# Recognizing an acidic, partly aromatic site on a DUF3806 protein

A surface crowded with carboxylates is costly to cover, because each buried acid gives up water and needs another partner, while exposed aromatic rings call for nonpolar contact. The site considered here, on a DUF3806 domain-containing protein from an Alphaproteobacteria bacterium, presents both demands side by side. The binder is a 120-residue nanobody, numbered sequentially along its chain.

Target sequence: MQALTKDDLARLETARMVVSDLVRAQLGDAAASSIDLAVLQTLLDRKVPAPDETYKLQCMGIVFGDLLCARTRFEWRIVDDEYGRDPTLVYSGKAFQFNVLTAISKRVENGEDIDLVDMADWALERAEAGAGAEVH

Starting nanobody: EVQLAESGGGLVEPGGSLRLSCAASGRGVSPFSAGWGRQAPGKQRELVATIYRSGRISYVDSVKGRFTISRDNAKNTVYLQMNSLKPEDTAVYYCNAIDYFSSESDYDSWGQGTQVTVSS

The predicted pose of the binder on its target:
């Protein structure tokens, strides 16, 4: 796994802009300037983005990852393996990584409801215990 | 580490009821988030019902109003009460503790499940 390049950072910034636009359209400017878990949850409850909008769903995952990084020891890293090259959360000092892009997109695509608070609590609990995939 | 065991499947007539149980072991007493999935022959597994540690519950549309998921924290057990069963509910039912890690739903990782058959 690697640090983010300039292109990777630009990809994250584009995703933040996509989600800000979605939030603005659904909830107005005030919500778009202060996106938290509750704002993201509201969009998912309204089925925004739609289940077939994979790119926008992955953008939601990136902003969810930002919220985790801001409040925990999660950090953005690049994981480039046989499944692809993705920005991924890693937990500082632990062998734990979490692909937030696919965690949201695959569940929404399958028609599953998501509880972002539960997902965040699960991720932190697993990371603190040192469980999960080994950091490479 | 949580280990889960499903039980309660069987043969039932259309309109009948079954209650599935998913017992957790190897873990402390904390509430956990769990789901029930099912797989009919020749089909992909689908999520049916989820109960989160917060108590929030979700269902797929095809079972809303007929199935009820619940949890008994004292017994570390999650239940799926299935009422008004239909032939299309026939499947192997699997429980799992919610795992957001890779969203990989590999049958080999879920064990054998419990068979539910709805037939005249």
């Amino acid at each position: 796994m690697q640090a983010l390049t300039k292109d990777d950072l630009a990809r994250l910034e584009t995703a933040r802009m996509v989600v800000s636009d979605l939030v603005r359209a659904q909830l107005g400017d005030a919500a778009a300037s202060s996106i938290d878990l509750a704002v993201l949850q509201t969009l998912l409850d309204r089925k925004v983005p739609a289940p077939d909008e994979t790119y926008k769903l992955q953008c939601m995952g990136i902003v969810f990852g930002d919220l985790l990084c801001a409040r925990t020891r999660f950090e953005w890293r690049i994981v480039d393996d046989e499944y692809g090259r993705d920005p991924t959360l890693v937990y500082s000092g632990k062998a734990f990584q979490f692909n937030v892009l696919t965690a949201i997109s695959k569940r929404v695509e399958n028609g599953e409801d998501i509880d972002l608070v539960d997902m965040a609590d699960w991720a932190l609990e697993r990371a603190e215990a040192g469980a999960g995939a080994e950091v490479h | 580490e949580v280990q889960l065991a499903e039980s309660g499947g069987g043969l039932v007539e259309p309109g009948g009821s079954l209650r599935l149980s998913c017992a957790a072991s190897g873990r402390g007493v904390s509430p956990f988030s769990a789901g029930w999935g099912r797989q009919a022959p020749g089909k992909q597994r689908e999520l049916v019902a989820t109960i989160y540690r917060s108590g929030r519950i979700s269902y797929v549309d095809s079972v809303k109003g007929r199935f009820t998921i619940s949890r008994d924290n004292a017994k570390n057990t999650v239940y799926l009460q299935m009422n008004s069963l239909k032939p299309e509910d026939t499947a192997v039912y699997y429980c799992n503790a919610i795992d957001y890690f890779s969203s990989e739903s590999d049958y080999d990782s879920w064990g054998q499940g419990t068979q539910v058959t709805v037939s005249s």

All structures and outcomes here are computed, with a model's assessment of the interface standing in for an experiment. Each step edits the best design so far, called the reference, and is compared with it.

At the start, the binder's S33 in CDR1 hydrogen-bonds to target D118, and framework L47 rests against target E112. In CDR2, Y52 lies along target D113, D115 and D118, while R53 and R56 pair with target E125 and D45, respectively. In CDR3, Y100 nestles among target F98, R107, D118, M119 and W122, and F101 meets target F96 and W122.

## CDR3 and the helical face

Step 1, V29->L/S103->P/E104->D, is predicted to stabilize the complex. None of the new side chains holds a steady contact, and the old S103 only grazes target R107. The pose shifts, however: binder Y107 settles against target K106 and R107, and binder D108 forms a salt bridge with target R107, while binder R56 stops resting against target D115. Proline may favor a useful CDR3 conformation, but the edits cannot be separated. All three enter the reference.

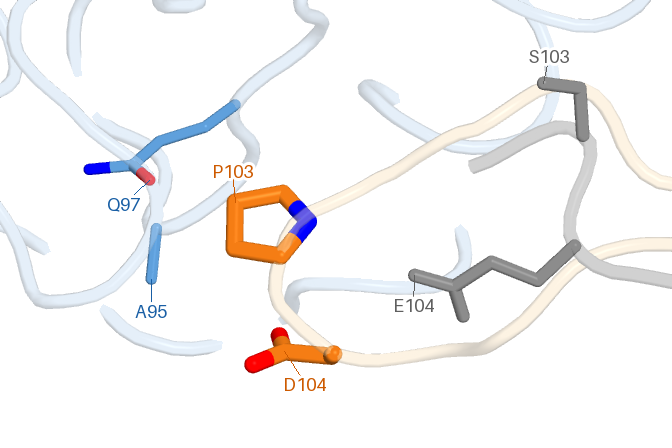
S103->P/E104->D near target A95 and Q97, with the old binder laid onto the new pose, old side chains in gray, new ones in orange and target residues in blue. These views use one predicted model apiece and draw its polar contacts as dashes; the discussion ignores those that don't recur across predictions.

With R53->M/I98->V/Y107->H, step 2 is predicted to bind far more weakly. In the reference, binder R53 forms salt bridges with target D118 and E125, which neutral methionine cannot do. The other edits shrink side chains lying near target R107. The variant cannot be placed reliably, so the lost charge is only a plausible cause.

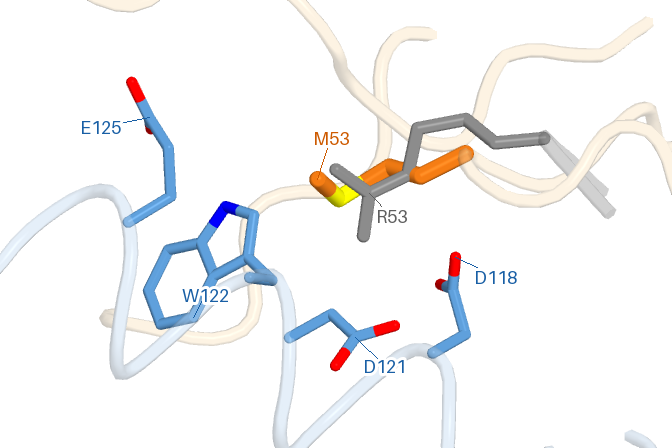
R53->M with target D118, D121, W122 and E125.

Step 3, S58->D/Y100->T, leaves predicted affinity about the same. The pose is nevertheless different. Binder Y100 fills a niche and hydrogen-bonds to target D118, whereas the small threonine lies against target A120 and L124 and hydrogen-bonds to D121. Binder position 58 leaves target D113 and just brushes W122. A tie in another arrangement says little about the tyrosine's value in its own niche. The reference stands.

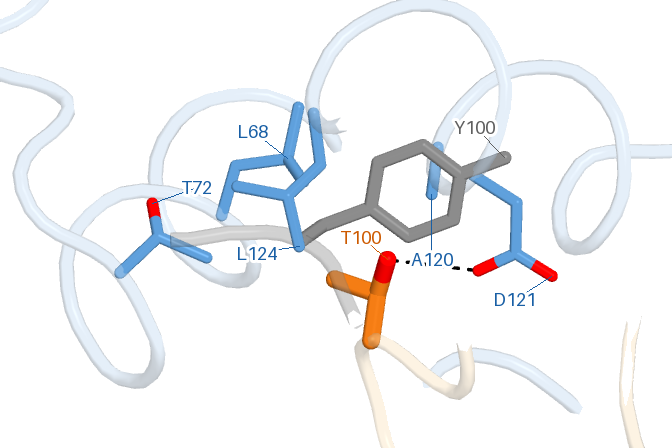
Y100->T with target L68, T72, A120, D121 and L124, the old binder laid onto the new pose.

R56->Y/I98->E/P103->H, step 4, is expected to reduce affinity sharply. Binder R56 by now bridges target D113 and D115, and tyrosine offers them no positive charge. Glutamate adds an acid beside an already acidic site, and histidine removes the proline's constraint on CDR3. No dependable pose emerges to distinguish these possibilities.

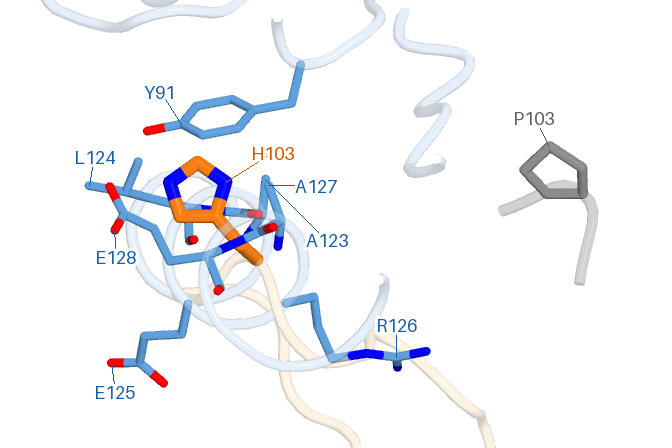
P103->H with target Y91 and A123 through E128, the variant laid onto the earlier design's pose.

## CDR2 and the aspartate patch

In step 5, S54->R/Y107->E is predicted to make the nanobody bind more tightly. Binder S54 scarcely reaches target D115, but the longer arginine lies across target V117 and forms a salt bridge with D121. Glutamate at binder position 107 gives up the tyrosine's contacts with target K106 and R107. The pose shifts, and binder Y52 gains packing against target D113. The new ion pair is the likeliest benefit, though it is not isolated. Both edits are carried forward.

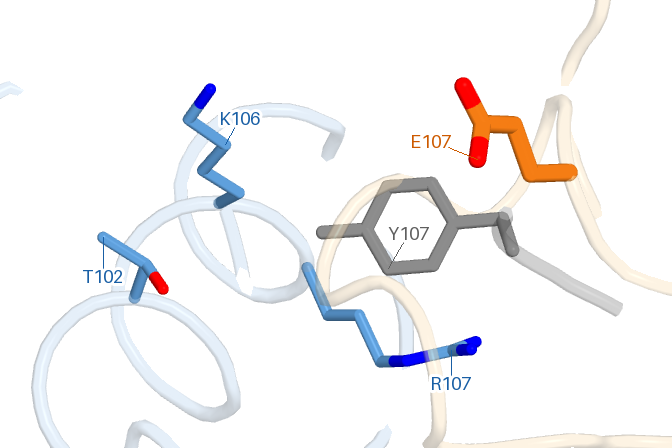
Y107->E with target T102, K106 and R107.

Step 6 introduces Y52->F/I98->R/F101->I and is predicted to destabilize the complex. Without its hydroxyl, binder residue 52 loses its hydrogen bond to target D113. Binder R98 pairs with target E112 and hydrogen-bonds to the D113 backbone, but presses against the like charge of target R107. Binder I101 keeps target W122 and loses R126, and binder R53 loses its bridge to target D118. The new salt bridge apparently does not cover these costs.

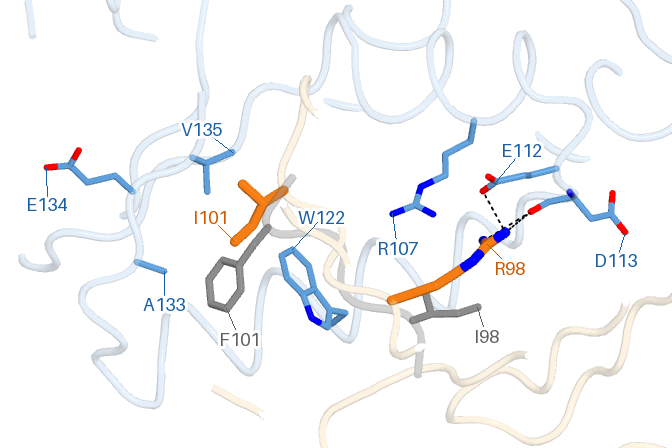
F101->I and I98->R with target R107, E112, D113, W122 and A133 through V135.

Much weaker binding is predicted for step 7, G28->P/Y52->F. The binder's phenylalanine still lies against target D115 and D118 but lets go of D113, leaving a nonpolar ring among acids. Binder position 28 makes no steady contact as glycine or proline. Proline may strain CDR1, but the contacts alone do not explain so large a drop.

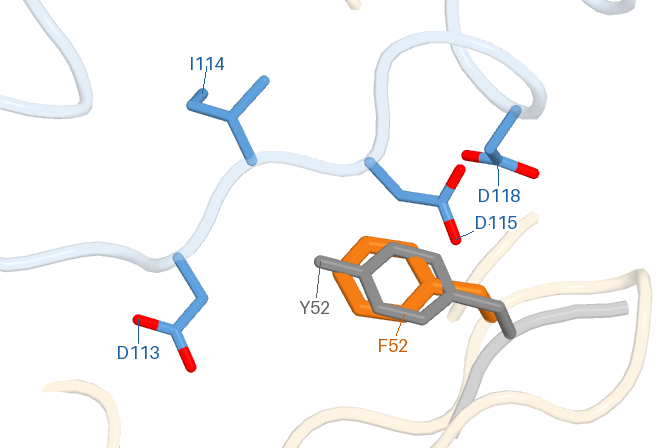
Y52->F with target D113, I114, D115 and D118.

## CDR1, the aromatic edge and the neighboring acids

Step 8, L29->V/P31->E/F101->I, is expected to enhance affinity. Binder I101 keeps target W122 and trades the phenylalanine's contact with R126 for one with F96, a fitting neighbor for a branched hydrocarbon. The restored V29 stays clear of the target, and binder E31 only skims target E125. Binder R27 gains a salt bridge to that glutamate, perhaps because removing proline frees CDR1. Binder Y52 loses its packing against target D113, and binder D108 its bridge to target R107. No single edit can take the credit, and all three join the reference.

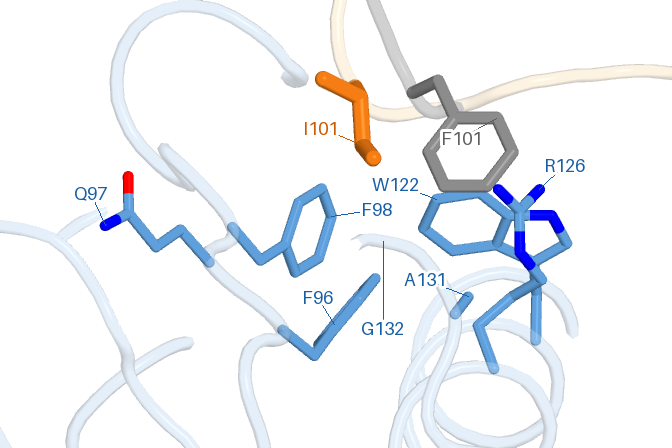
F101->I with target F96, Q97, F98, W122, R126, A131 and G132.

For step 9, Y52->F/R56->G/I98->R, the prediction is weaker binding. The binder loses Y52's hydrogen bonds to target D113 and R56's salt bridges to target D113 and D115. Binder R98 again crowds target R107 and lacks the backbone hydrogen bond that I98 now makes to target W122. In the shifted pose, binder S58 bonds to target D113 and binder D108 regains target R107, but binder R27 and Y100 lose contact with target E125 and D118, respectively.

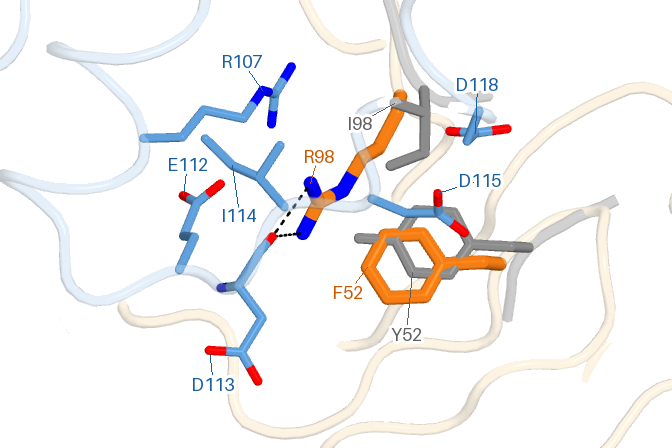
Y52->F and I98->R with target R107, E112 through D115, and D118.

S33->P/I98->R, step 10, is predicted to destabilize the complex severely. Proline cannot donate the hydrogen bond that binder S33 gives target D118. Binder R98 reaches target E112, once more beside the positive R107. Binder R53 gains contact with target D118 and W122, but the links from binder R27, L47 and Y52 to target E125, E112 and D113, respectively, are lost, suggesting that the disturbance spreads.

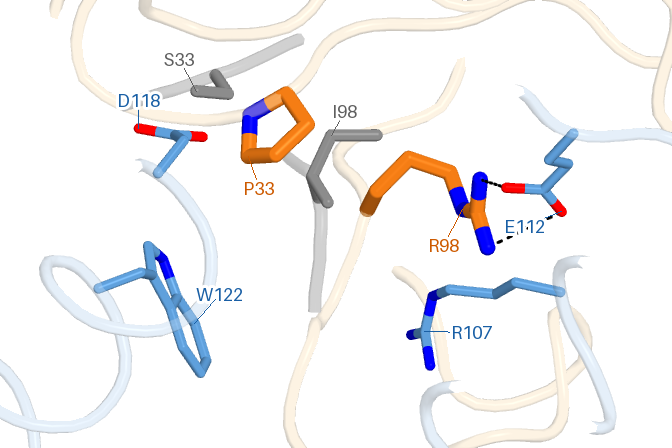
I98->R and S33->P with target R107, E112, D118 and W122.

## The binder's arginines and the acidic loop

Step 11 combines G28->P/R56->G/I98->R, and a large reduction in affinity is expected. Glycine removes the binder's R56 bridges to target D113 and D115, while the other edits constrain CDR1 and add a positive charge to CDR3. The model finds no trustworthy placement, so new contacts are unknown.

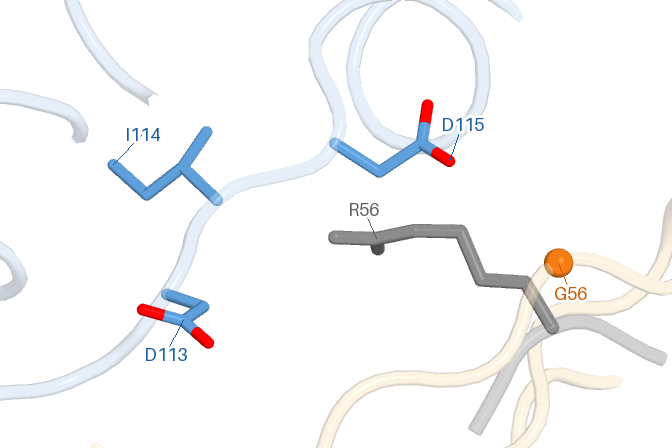
R56->G with target D113, I114 and D115.

The step 12 variant, R53->Y/R56->N/S105->L, is predicted to bind much more weakly. Its pose is also uncertain. Binder S105 has no steady contact to lose, so suspicion falls on the arginines: tyrosine and asparagine can hydrogen-bond, but neither balances the charge of target E125, D113 or D115.

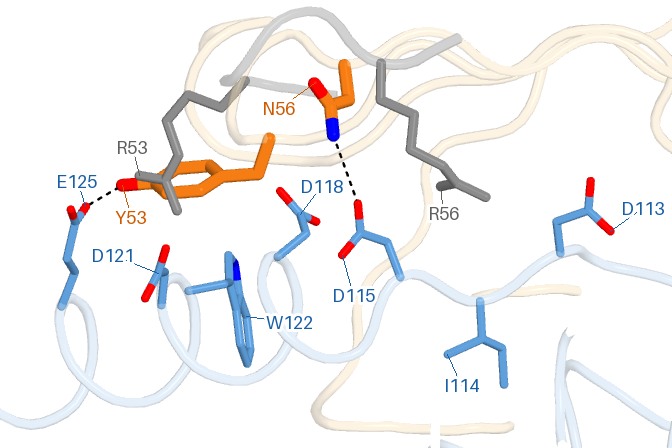
R53->Y/R56->N with target D113 through D115, D118, D121, W122 and E125.

Step 13, I57->T/I98->R, is expected to reduce affinity. Binder position 57 makes no steady contact in either form. Binder R98 sits near target R107, and the backbone bond to target W122 disappears. Binder R54 loses a bridge it now makes to target D115, although binder R56 packs against that aspartate and S105 bonds to target E112. This is the clearest hint that positive charge is misplaced at binder position 98, even on an acidic target.

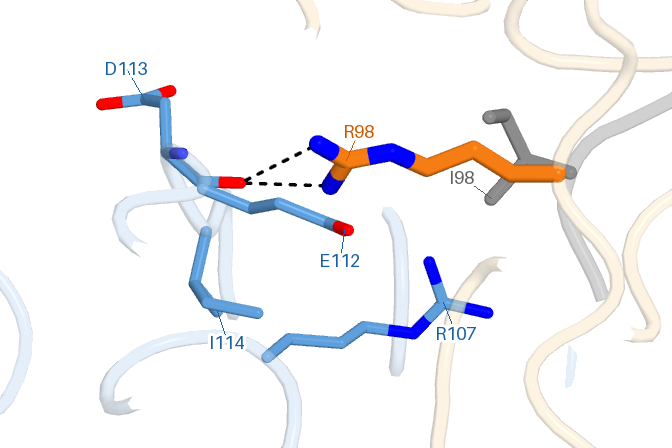
I98->R with target R107, E112, D113 and I114.

Strong destabilization is predicted for step 14, R56->M/I101->R/S105->N. Methionine keeps much of binder R56's length without its charge, and arginine puts a charge where binder I101 meets the rings of target F96 and W122. Either could be costly, and the unresolved pose cannot say which.

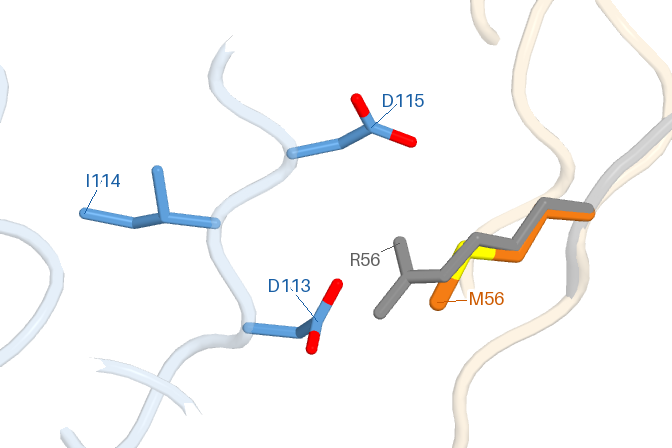
R56->M with target D113, I114 and D115, the variant laid onto the earlier design's pose.

With R54->L/R56->K/S58->P, step 15 is predicted to bind more weakly. Binder L54 touches target D121 but cannot replace the arginine's bridges to D115 and D121. Binder K56 retains target D115 and loses D113, consistent with an ammonium group spanning less than a forked guanidinium. Binder P58 also leaves target D113, and binder R53 switches from target E125 to D121.

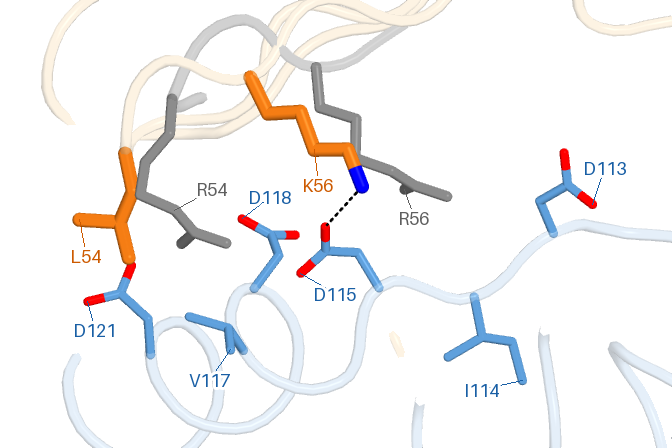
R54->L and R56->K with target D113 through D115, V117, D118 and D121.

## The aromatic niche and its rim

Step 16, R53->N/R54->Y/Y100->V, is expected to reduce affinity greatly. It strips the binder of charges facing target D115, D121 and E125. Valine also lacks the reach and hydroxyl with which binder Y100 engages target F98, M119, W122 and D118. These explanations are tentative, since no convincing pose is found.

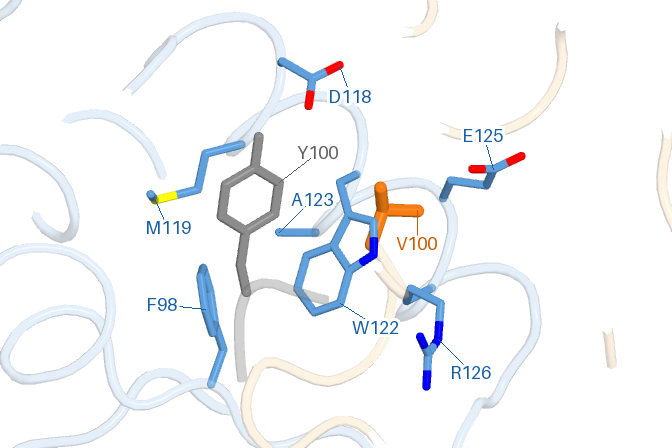
Y100->V with target F98, D118, M119, W122, A123, E125 and R126, the variant laid onto the earlier design's pose.

R54->Y/I98->L/Y100->H, step 17, is predicted to destabilize the complex greatly. The binder again loses R54's ion pairs. Leucine changes the branching at position 98, and histidine offers a smaller, more polar ring to the niche beside target W122. With the placement in doubt, the damage cannot be apportioned.

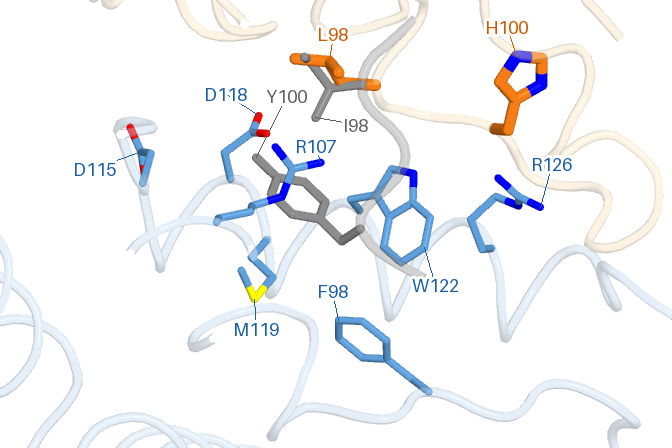
Y100->H and I98->L with target F98, R107, D115, D118, M119, W122 and R126, the variant laid onto the earlier design's pose.

In step 18, R54->N/I101->W/D104->E is predicted to weaken binding. Binder N54 only grazes target D115, forfeiting the arginine's salt bridges. Binder W101 keeps target W122 and hydrogen-bonds to the Q97 backbone, but loses F96. The longer binder E104 reaches target Y83 and approaches the like charge of D81. A new bond from binder R53 to the target D118 backbone seems insufficient compensation.

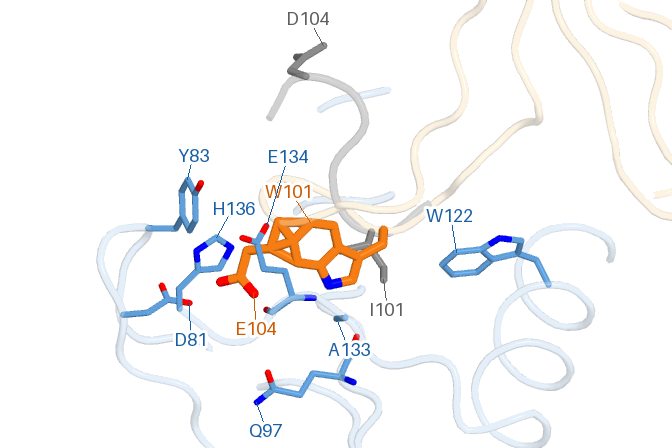
I101->W and D104->E with target D81, Y83, Q97, W122, A133, E134 and H136.

## The whole interface

The best design is the reference from step 8, which differs from the start by P31->E/S54->R/F101->I/S103->P/E104->D/Y107->E. It is predicted to bind far more tightly than the starting nanobody, with a modelled interface of moderate confidence.

Final nanobody: EVQLAESGGGLVEPGGSLRLSCAASGRGVSEFSAGWGRQAPGKQRELVATIYRRGRISYVDSVKGRFTISRDNAKNTVYLQMNSLKPEDTAVYYCNAIDYISPDSDEDSWGQGTQVTVSS

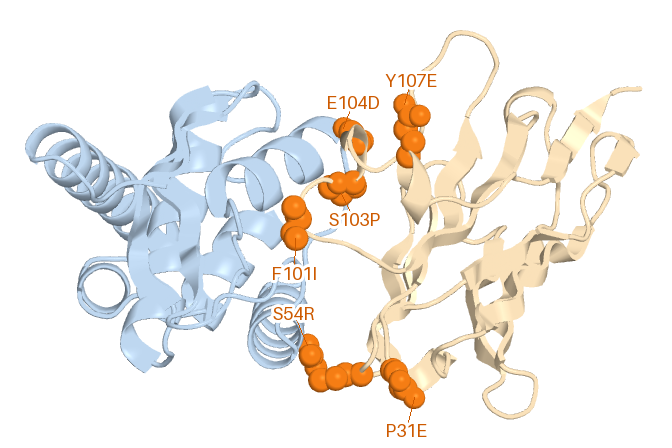
The final complex, with the target in pale blue, the binder in pale orange and side chains that differ from the start as orange spheres.

The predictions favor binder arginines facing the target's acids: R56 for D113 and D115, R54 for D115 and D121, and R53 and R27 for E125. They also favor binder hydroxyls, with Y52 serving target D113, and S33 and Y100 serving target D118. In this pose, binder Y100 fills the niche formed by target F98, M119 and W122, and the nonpolar I101 covers target F96 and W122.

The predictions disfavor neutral replacements for the CDR2 arginines, removal of the Y52 hydroxyl, and proline at binder position 28 or 33. Binder position 98 fares best as isoleucine, and arginine there appears to conflict with target R107. Because the edits come in groups, these preferences are inferences, strongest where the same pattern recurs.